Design review of an antibody Fv against a Liquorilactobacillus DUF4828 protein

The target is a DUF4828 domain-containing protein from Liquorilactobacillus, and the sequence used may be a single domain of it. The site is a surface of strands and connecting loops that mixes aromatic, aliphatic and charged side chains.

Target sequence: MNISNRYIGKWNFKDDINGRVHILQITKTLNILIDNRELPGKIVHLDEKELLFLDTYGYHLRVDVSEDRPISLFDEADNQVYPVTRCENLGKTEVTKGK

Starting Fv: VH: EVQLQESGPSLVKPSQTLSLTCSVTGDSISSYAWSWIRKFPGNKLEYMGYIFFDGRTNYHPSLKSRISITRDTSKNQYYLQLNSVTTEDTATYYCARSGGEYWGQGTSVTVSS VL: DIVLTQSPATLSVTPGDSVSLSCRASQSVKRLLHWYQQKSHESPRLLIKYISELESGIPSRFSGSGSGTDFTLSINSVETEDFGMYFCQQRASPFSTFGGGTKLEIK

This is the structural model for those sequences.
């Protein structure tokens, strides 16, 4: 129904050099964060296949979708394409008794 | 208004280094990414490389062994060096803001003995 | 490298004609396809970004369309100032490339 829902969440990706895990977060208001730092910019295109973001320095990020889920991140500033997978920890905020 | 102007030699001998300067006014080179593009005889455009707001660079793979893009933020200028030129490097060279919105006027460079 | 093939190489028209210029990519460039105009002795001028978004100051007779690998620049009722070279550019992969260009010339 809502095209943006497939993008909302936290997504893992690894740099190719060190294998370090990074977190892409897309919020309900479609703000973009890398490793908890919000990127300044705007979404320039959004549909069922891609989310395209232009930062204030003129760099693009593009999240590509296959089978209704993100599969890759193109990062123009890094000159790289990264596979992405959903973070398993998203939404796990239970279980404290008594509340 | 953002303006870019290329400067440098119009004639370079084979095996020498081509050095060009792009002078930028109306914008800080620390605020965006900046590119070098060339147009060969026959109207083929080649995106040579760019320098980011923080000084990082990316180069076309075919040029990586002999290209260097640098900057001087105090002069608001960025530079192209292309080593070991041949006649195949004869082209019009443009500096441009990487979004493609602003281009210099271009400078014609001939590589000839 | 993503290869952009532009056709025709040359298009001869009379002012007032409407025309379409083709750009075909060797693989999908998604939304990251831009169009430039270059007149004789001038620098390239950005016309259209992201397939169909007209750059500020560009006349509305220019339009872009397409998706994936097939893209079209259209000029409705060509004016005398429109003659020159037209290039497509992709920024969809490491590294950006340009098409070979279409020359729009007076018939």
């Amino acid at each position: 129904m809502n095209i943006s829902n497939r993008y909302i969440g936290k997504w893992n990706f690894k740099d190719d050099i060190n294998g370090r895990v990074h977190i892409l977060q897309i919020t309900k208001t479609l703000n973009i964060l890398i490793d908890n730092r919000e990127l300044p910019g705007k979404i320039v295109h959004l549909d069922e296949k891609e989310l395209l973001f232009l930062d204030t320095y003129g760099y693009h990020l593009r999240v590509d979708v296959s089978e209704d889920r993100p599969i890759s991140l193109f990062d123009e500033a890094d000159n790289q394409v990264y596979p992405v997978t959903r973070c398993e920890n998203l939404g796990k905020t239970e279980v404290t008794k008594g509340k | 208004e953002v303006q870019l102007q290329e400067s440098g030699p119009s004639l370079v001998k084979p095996s020498q280094t081509l050095s060009l300067t792009c002078s930028v006014t109306g914008d800080s080179i620390s605020s965006y990414a900046w590119s070098w593009i060339r147009k060969f005889p026959g109207n083929k455009l080649e995106y040579m490389g760019y320098i980011f707001f923080d000084g990082r660079t990316n180069y076309h793979p075919s040029l990586k062994s002999r290209i260097s893009i640098t900057r001087d933020t105090s002069k608001n200028q960025y530079y192209l060096q292309l080593n070991s030129v041949t006649t195949e490097d004869t082209a019009t060279y443009y500096c441009a803001r990487s979004g493609g919105e602003y281009w210099g006027q271009g400078t014609s460079v001939t590589v000839s003995s | 490298d993503i290869v952009l093939t532009q056709s025709p190489a040359t298009l001869s028209v009379t002012p007032g004609d409407s025309v379409s210029l083709s750009c075909r990519a060797s693989q999908s460039v998604k939304r990251l396809l831009h169009w430039y105009q270059q007149k004789s002795h001038e620098s390239p001028r950005l016309l259209i970004k992201y397939i169909s978004e007209l750059e500020s100051g560009i006349p509305s007779r220019f339009s872009g369309s397409g998706s994936g690998t097939d893209f079209t620049l259209s000029i409705n009722s060509v004016e005398t100032e429109d003659f020159g070279m037209y290039f497509c550019q992709q920024r969809a992969s490491p590294f950006s490339t340009f098409g070979g260009g279409t020359k729009l010339e007076i018939k």

Numbering runs sequentially along each chain and follows no antibody scheme. Binder residues are labelled heavy or light, and all others belong to the target. Every structure and every effect described here comes from a computed prediction of the interface, and none is measured.

At the start, the heavy chain lies against target Y57, G58, Y59, A77 and N79. The light chain covers V44, L52, H60 and F74, with polar contacts to H45, E50, R62, D64 and E76. Each mutant is made from, and compared with, the best design so far, called the incumbent.

Mutant 1. Heavy Y32G + heavy F52H makes predicted binding much weaker. In the starting design, heavy Y32 in CDR-H1 rests on target Y57 and G58, while heavy F52 in CDR-H2 lies against Y59 and A77. One ring is removed and the other becomes smaller and more polar, leaving no reliable pose. Lost packing is a plausible cause, but the two replacements cannot be separated.

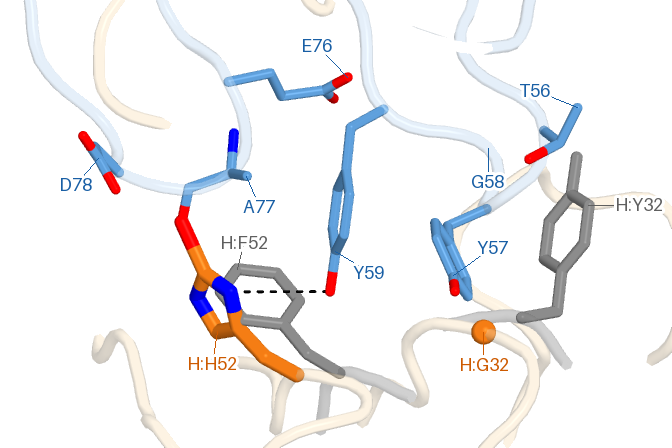
Heavy Y32G + heavy F52H near target Y57, G58, Y59 and A77, with old side chains in gray, new ones in orange and target residues in blue. Dashes in these pictures mark polar contacts in a single prediction; a bond that most other predictions lack is treated as absent in the text.

Mutant 2. With heavy Y32A + light F95R, predicted binding is weaker. The alanine only grazes target Y57, where the tyrosine covered both Y57 and G58. In CDR-L3, light R95 is as marginal a neighbor of N79 as the phenylalanine was, and light R31 gains packing on E50. Either the lost ring contact or the added charge could be responsible.

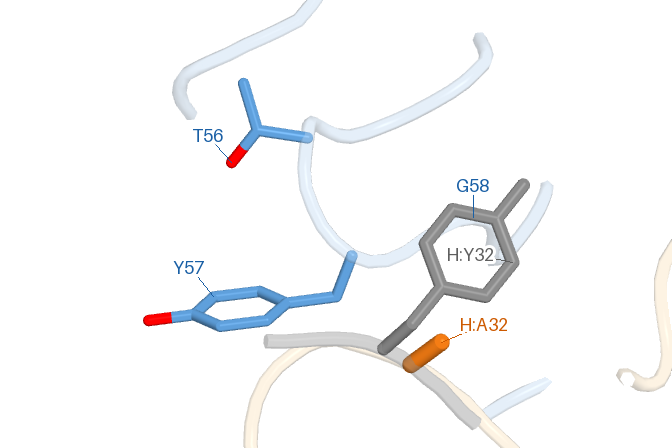
Heavy Y32A beside target T56, Y57 and G58.

Mutant 3. Heavy Y32S + light Y50V gives much weaker predicted binding. Light Y50, in CDR-L2, ordinarily sits on target V44, L52 and H60 and hydrogen bonds to H60. Valine has neither its reach nor its hydroxyl, but heavy Y32 loses its ring at the same time. The mutant has no dependable pose to show which loss matters.

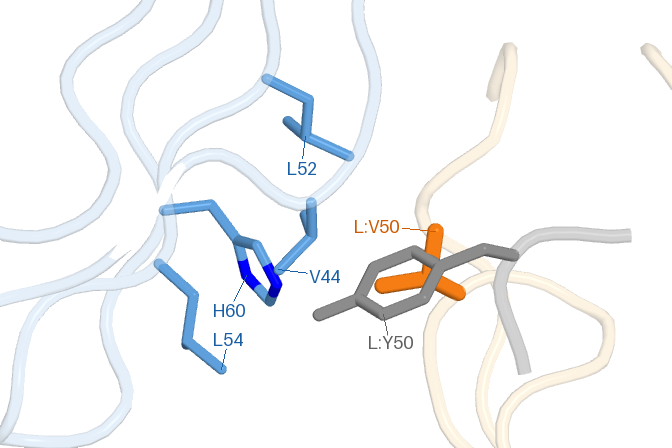
Light Y50V with target V44, L52, L54 and H60.

Mutant 4. Heavy F52A alone weakens predicted binding. A methyl group replaces the ring that contacts target Y59 and A77, and the complex can no longer be modelled with confidence. This suggests that the heavy chain needs a broad nonpolar surface here.

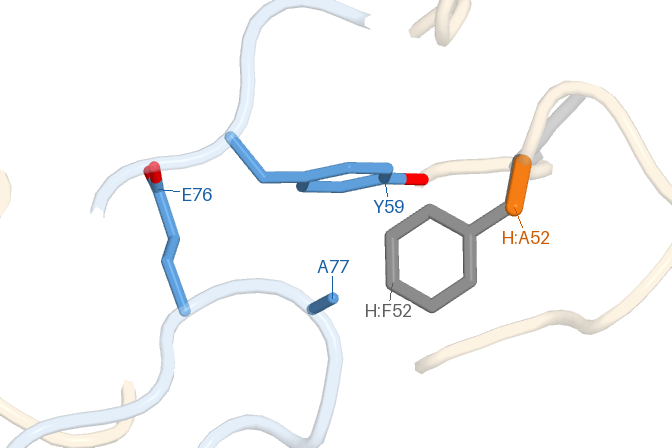
Heavy F52A next to target Y59, E76 and A77.

Mutant 5. Predicted binding is essentially unchanged by heavy Y32F. Phenylalanine lies on target Y57 and G58 just as tyrosine does, so the hydroxyl appears to contribute little. The starting design remains the incumbent.

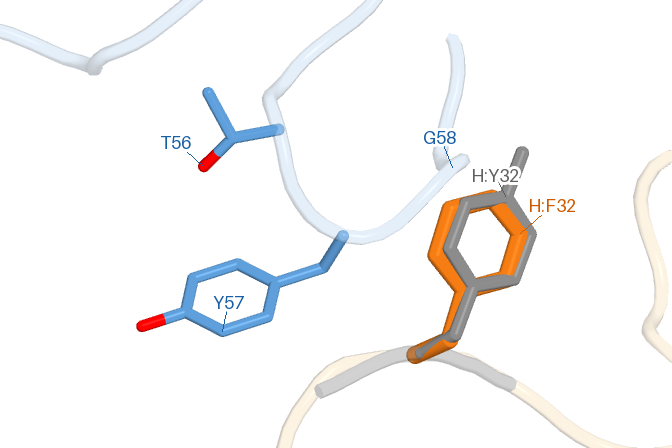
Heavy Y32F beside target T56, Y57 and G58.

Mutant 6. For heavy R56Q + light Y50R, predicted binding is much weaker. Heavy R56 in CDR-H2 only skims target A77 and D78 in the incumbent, whereas light Y50 is well seated on V44, L52 and H60. A flexible, charged arginine probably suits that largely nonpolar patch poorly. With two replacements and no trustworthy pose, that remains an inference.

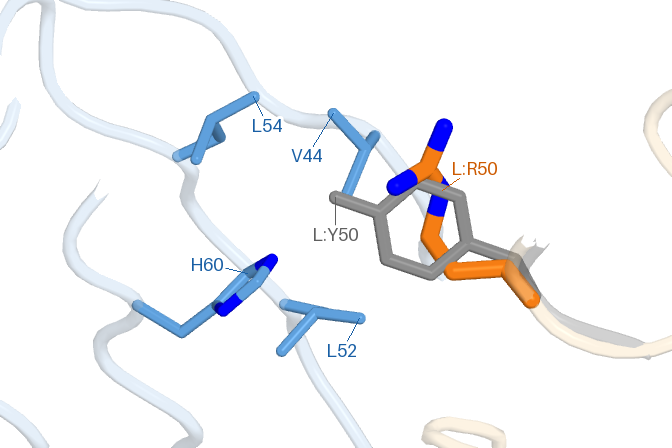
Light Y50R laid onto the incumbent's pose, with target V44, L52, L54 and H60.

Mutant 7. Heavy F53Y leaves predicted binding about the same. This CDR-H2 residue keeps its contact with target Y57 but gives up both its packing and its backbone hydrogen bond to Y59. Elsewhere, light F95 settles against N79. The changes may offset each other, or the Y59 contacts from this position may matter little. The replacement is not kept.

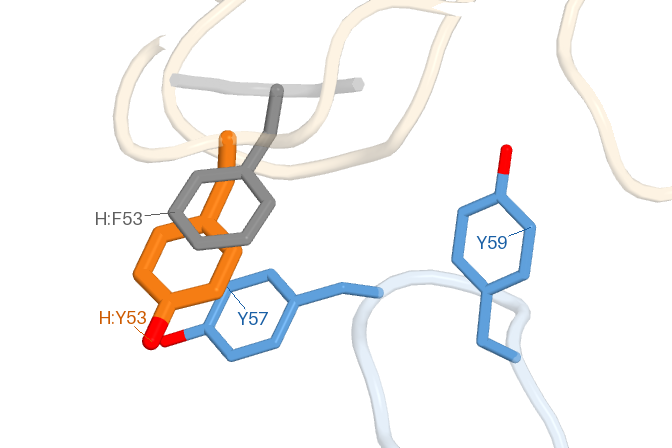
Heavy F53Y with target Y57 and Y59.

Mutant 8. Light Y50L by itself makes predicted binding much weaker. Leucine is still hydrophobic, but it cannot hydrogen bond to target H60 or offer a flat ring to V44 and L52, and no convincing pose emerges. Hydrophobic character alone is apparently insufficient. Changing light Y50 could therefore be enough to explain mutants 3 and 6.

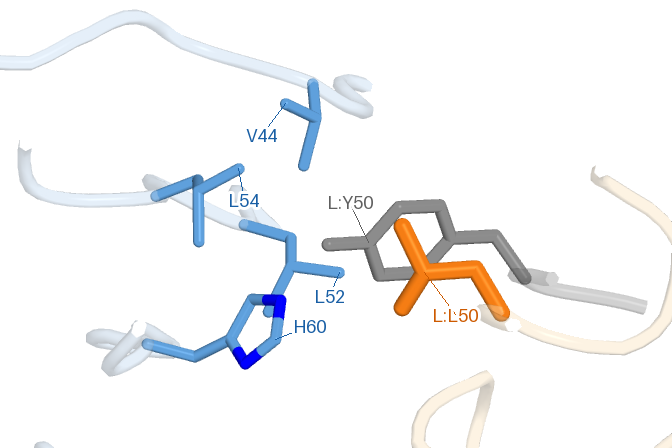
Light Y50L facing target V44, L52, L54 and H60.

Mutant 9. Heavy A33G + light K30W gives stronger predicted binding. In CDR-L1, light K30 lay against target E50 and R62 and formed a salt bridge with D64. Tryptophan gives up the salt bridge but spreads across K49, E50, R62 and D64, whose side-chain carbons can support a broad ring. In CDR-H1, heavy G33 trades the alanine's packing on Y59 for a backbone-to-backbone hydrogen bond with Y57, perhaps because losing the methyl lets the main chains approach. Heavy Y50 and heavy S98 now pack against Y59 and heavy F52 reaches Y57, while heavy F53 loses its packing and hydrogen bond to Y59. Neither replacement can be credited separately, and both pass into the new incumbent.

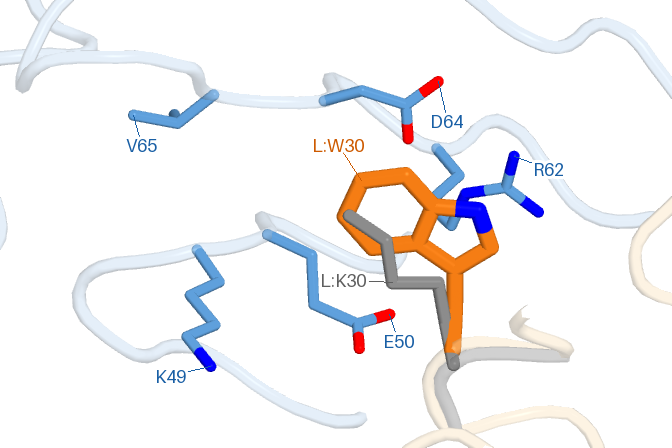
Light K30W with target K49, E50, R62 and D64.

Mutant 10. Heavy S30R makes no appreciable difference to predicted binding. At this edge of CDR-H1, serine and arginine alike are barely within reach of target Y57. The longer, charged side chain finds no new partner and is not carried forward.

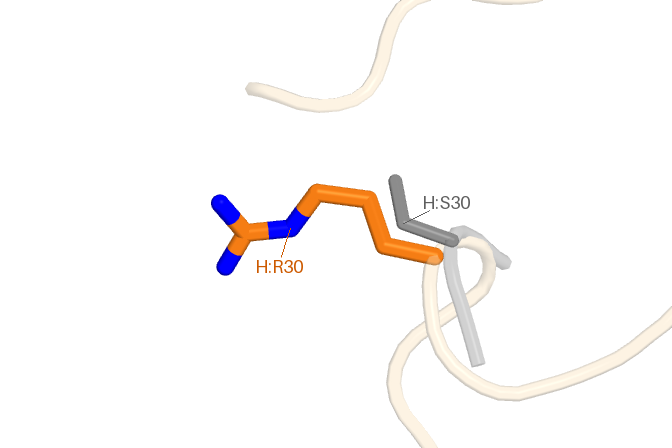
Heavy S30R, with no target residue close enough to be drawn.

Mutant 11. Heavy S30T + light Y50R leaves predicted binding much weaker. Heavy S30 is peripheral and has just tolerated a larger change, so the likelier cause is the loss of light Y50 from target V44, L52 and H60. As with every other mutant lacking this tyrosine, the pose is unreliable.

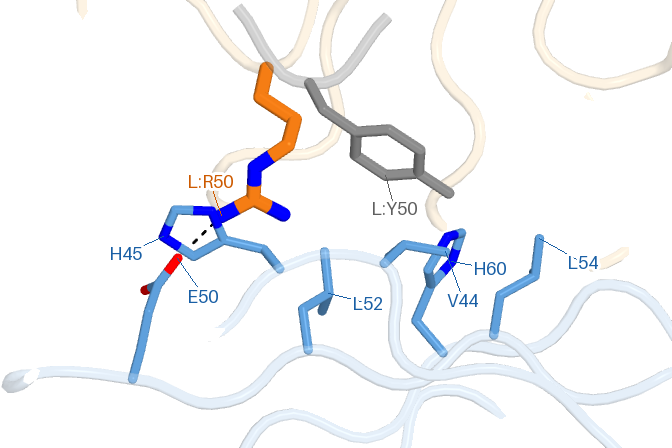
Light Y50R among target V44, H45, L52 and H60.

Mutant 12. Predicted binding is much weaker with heavy G33D. The incumbent's glycine lies close enough to target Y57 for their backbones to hydrogen bond. Aspartate would push bulk and a negative charge into that narrow space, which may explain why the mutant cannot be placed with confidence.

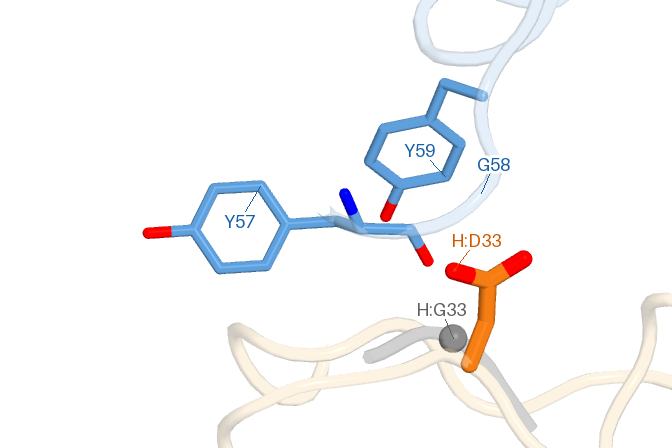
Heavy G33D against target Y57, G58 and Y59.

Mutant 13. Heavy Y50L greatly weakens predicted binding. This CDR-H2 tyrosine packs against target Y59 and hydrogen bonds to the backbone of E76, whereas leucine hardly reaches Y59 and has no hydroxyl. Heavy F52 also loses Y57, heavy S98 loses Y59, and heavy N58 loses its hydrogen bond to the A77 backbone. Heavy F53 regains its Y59 contacts and heavy R56 bonds to the A77 backbone, but these do not compensate. The tyrosine seems to help position the surrounding heavy-chain residues.

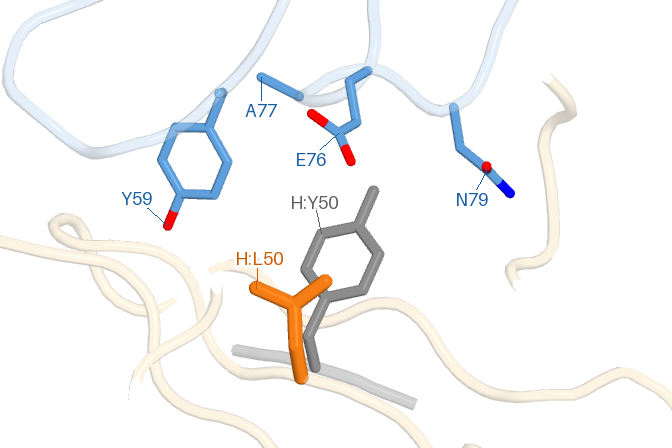
Heavy Y50L with target Y59, E76, A77 and N79.

Mutant 14. Heavy Y50S also gives much weaker predicted binding, and no credible pose. Serine has a hydroxyl, but is probably too short to reach the backbone of target E76 or cover Y59. Taken with the leucine result, this suggests a need for a ring and a polar tip together.

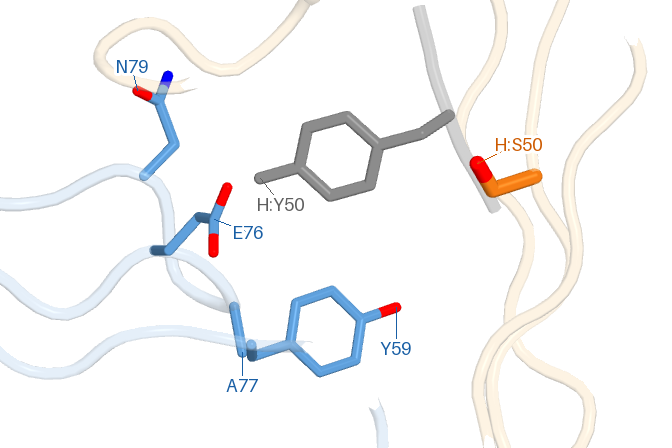
Heavy Y50S near target Y59, E76, A77 and N79.

Mutant 15. With heavy N58D, predicted binding becomes much weaker. The CDR-H2 asparagine hydrogen bonds to the backbone of target A77 and rests against N79. Aspartate has nearly the same shape, but cannot donate a side-chain hydrogen bond and brings a negative charge toward E76 and D78. Either could be responsible, and the pose is too uncertain to decide.

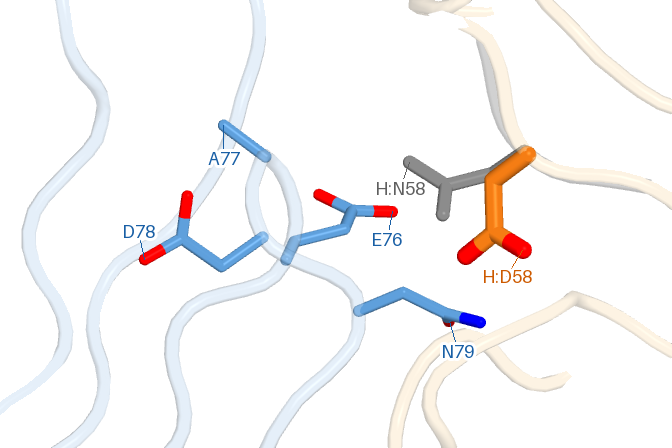
Heavy N58D laid onto the incumbent's pose, beside target E76, A77, D78 and N79.

Mutant 16. Heavy Y32A makes predicted binding stronger. The ring's packing on target Y57 and G58 shrinks to a glancing contact with Y57, but heavy S98 in CDR-H3 now packs on G58, and light P94 in CDR-L3 gains F74 and Q80. Removing the ring may let the Fv settle more closely. The same replacement appears in mutant 2, whose predicted binding is weaker, so either light F95R is the liability there or the benefit depends on the replacements from mutant 9. Heavy Y32A is kept.

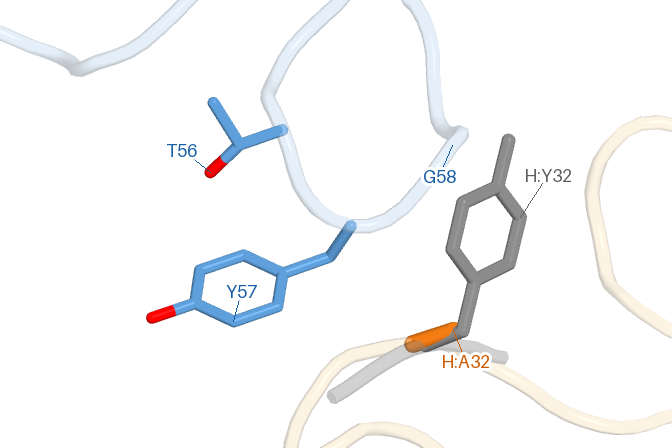
Heavy Y32A next to target T56, Y57 and G58.

The best design is mutant 16, which carries heavy Y32A + heavy A33G + light K30W. Its predicted binding is much stronger than that of the starting Fv, although the modelled interface is only moderately confident.

Final Fv: VH: EVQLQESGPSLVKPSQTLSLTCSVTGDSISSAGWSWIRKFPGNKLEYMGYIFFDGRTNYHPSLKSRISITRDTSKNQYYLQLNSVTTEDTATYYCARSGGEYWGQGTSVTVSS VL: DIVLTQSPATLSVTPGDSVSLSCRASQSVWRLLHWYQQKSHESPRLLIKYISELESGIPSRFSGSGSGTDFTLSINSVETEDFGMYFCQQRASPFSTFGGGTKLEIK

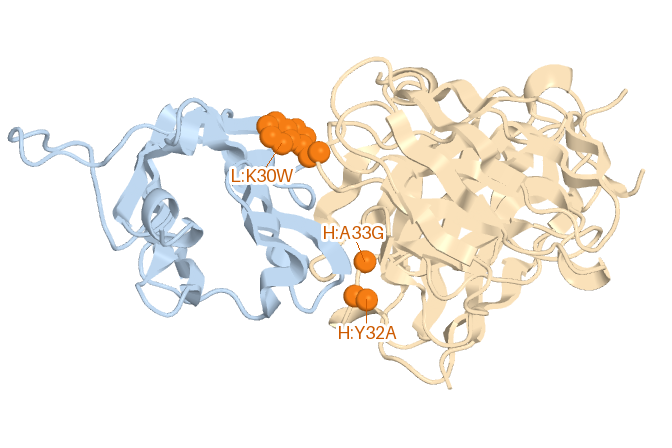
The whole final complex, with the target in pale blue, the binder in pale orange and the side chains that differ from the start as orange spheres.

For this target, the predictions favor two tyrosines that each combine packing with a hydrogen bond: light Y50 on V44, L52 and H60, and heavy Y50 on Y59 and the E76 backbone. They also favor an aromatic ring at heavy 52, against Y57, Y59 and A77, and a neutral amide at heavy 58, beside A77 and N79. Small residues at heavy 32 and 33 suit the Y57 and G58 backbone when accompanied by tryptophan at light 30, though the separate contributions of the glycine and tryptophan are unresolved.

The final model also pairs light R91 with E76 and heavy R56 with D78, and has light R31 on H45, light L32 on L52, H60 and F74, and light P94 on F74 and N79 to V81. None of these is tested individually. Heavy 30 accepts arginine and heavy 53 accepts tyrosine, without predicted gain. The changes to avoid are nonaromatic replacements for either tyrosine at position 50, truncation of heavy F52, and aspartate at heavy 33 or heavy 58.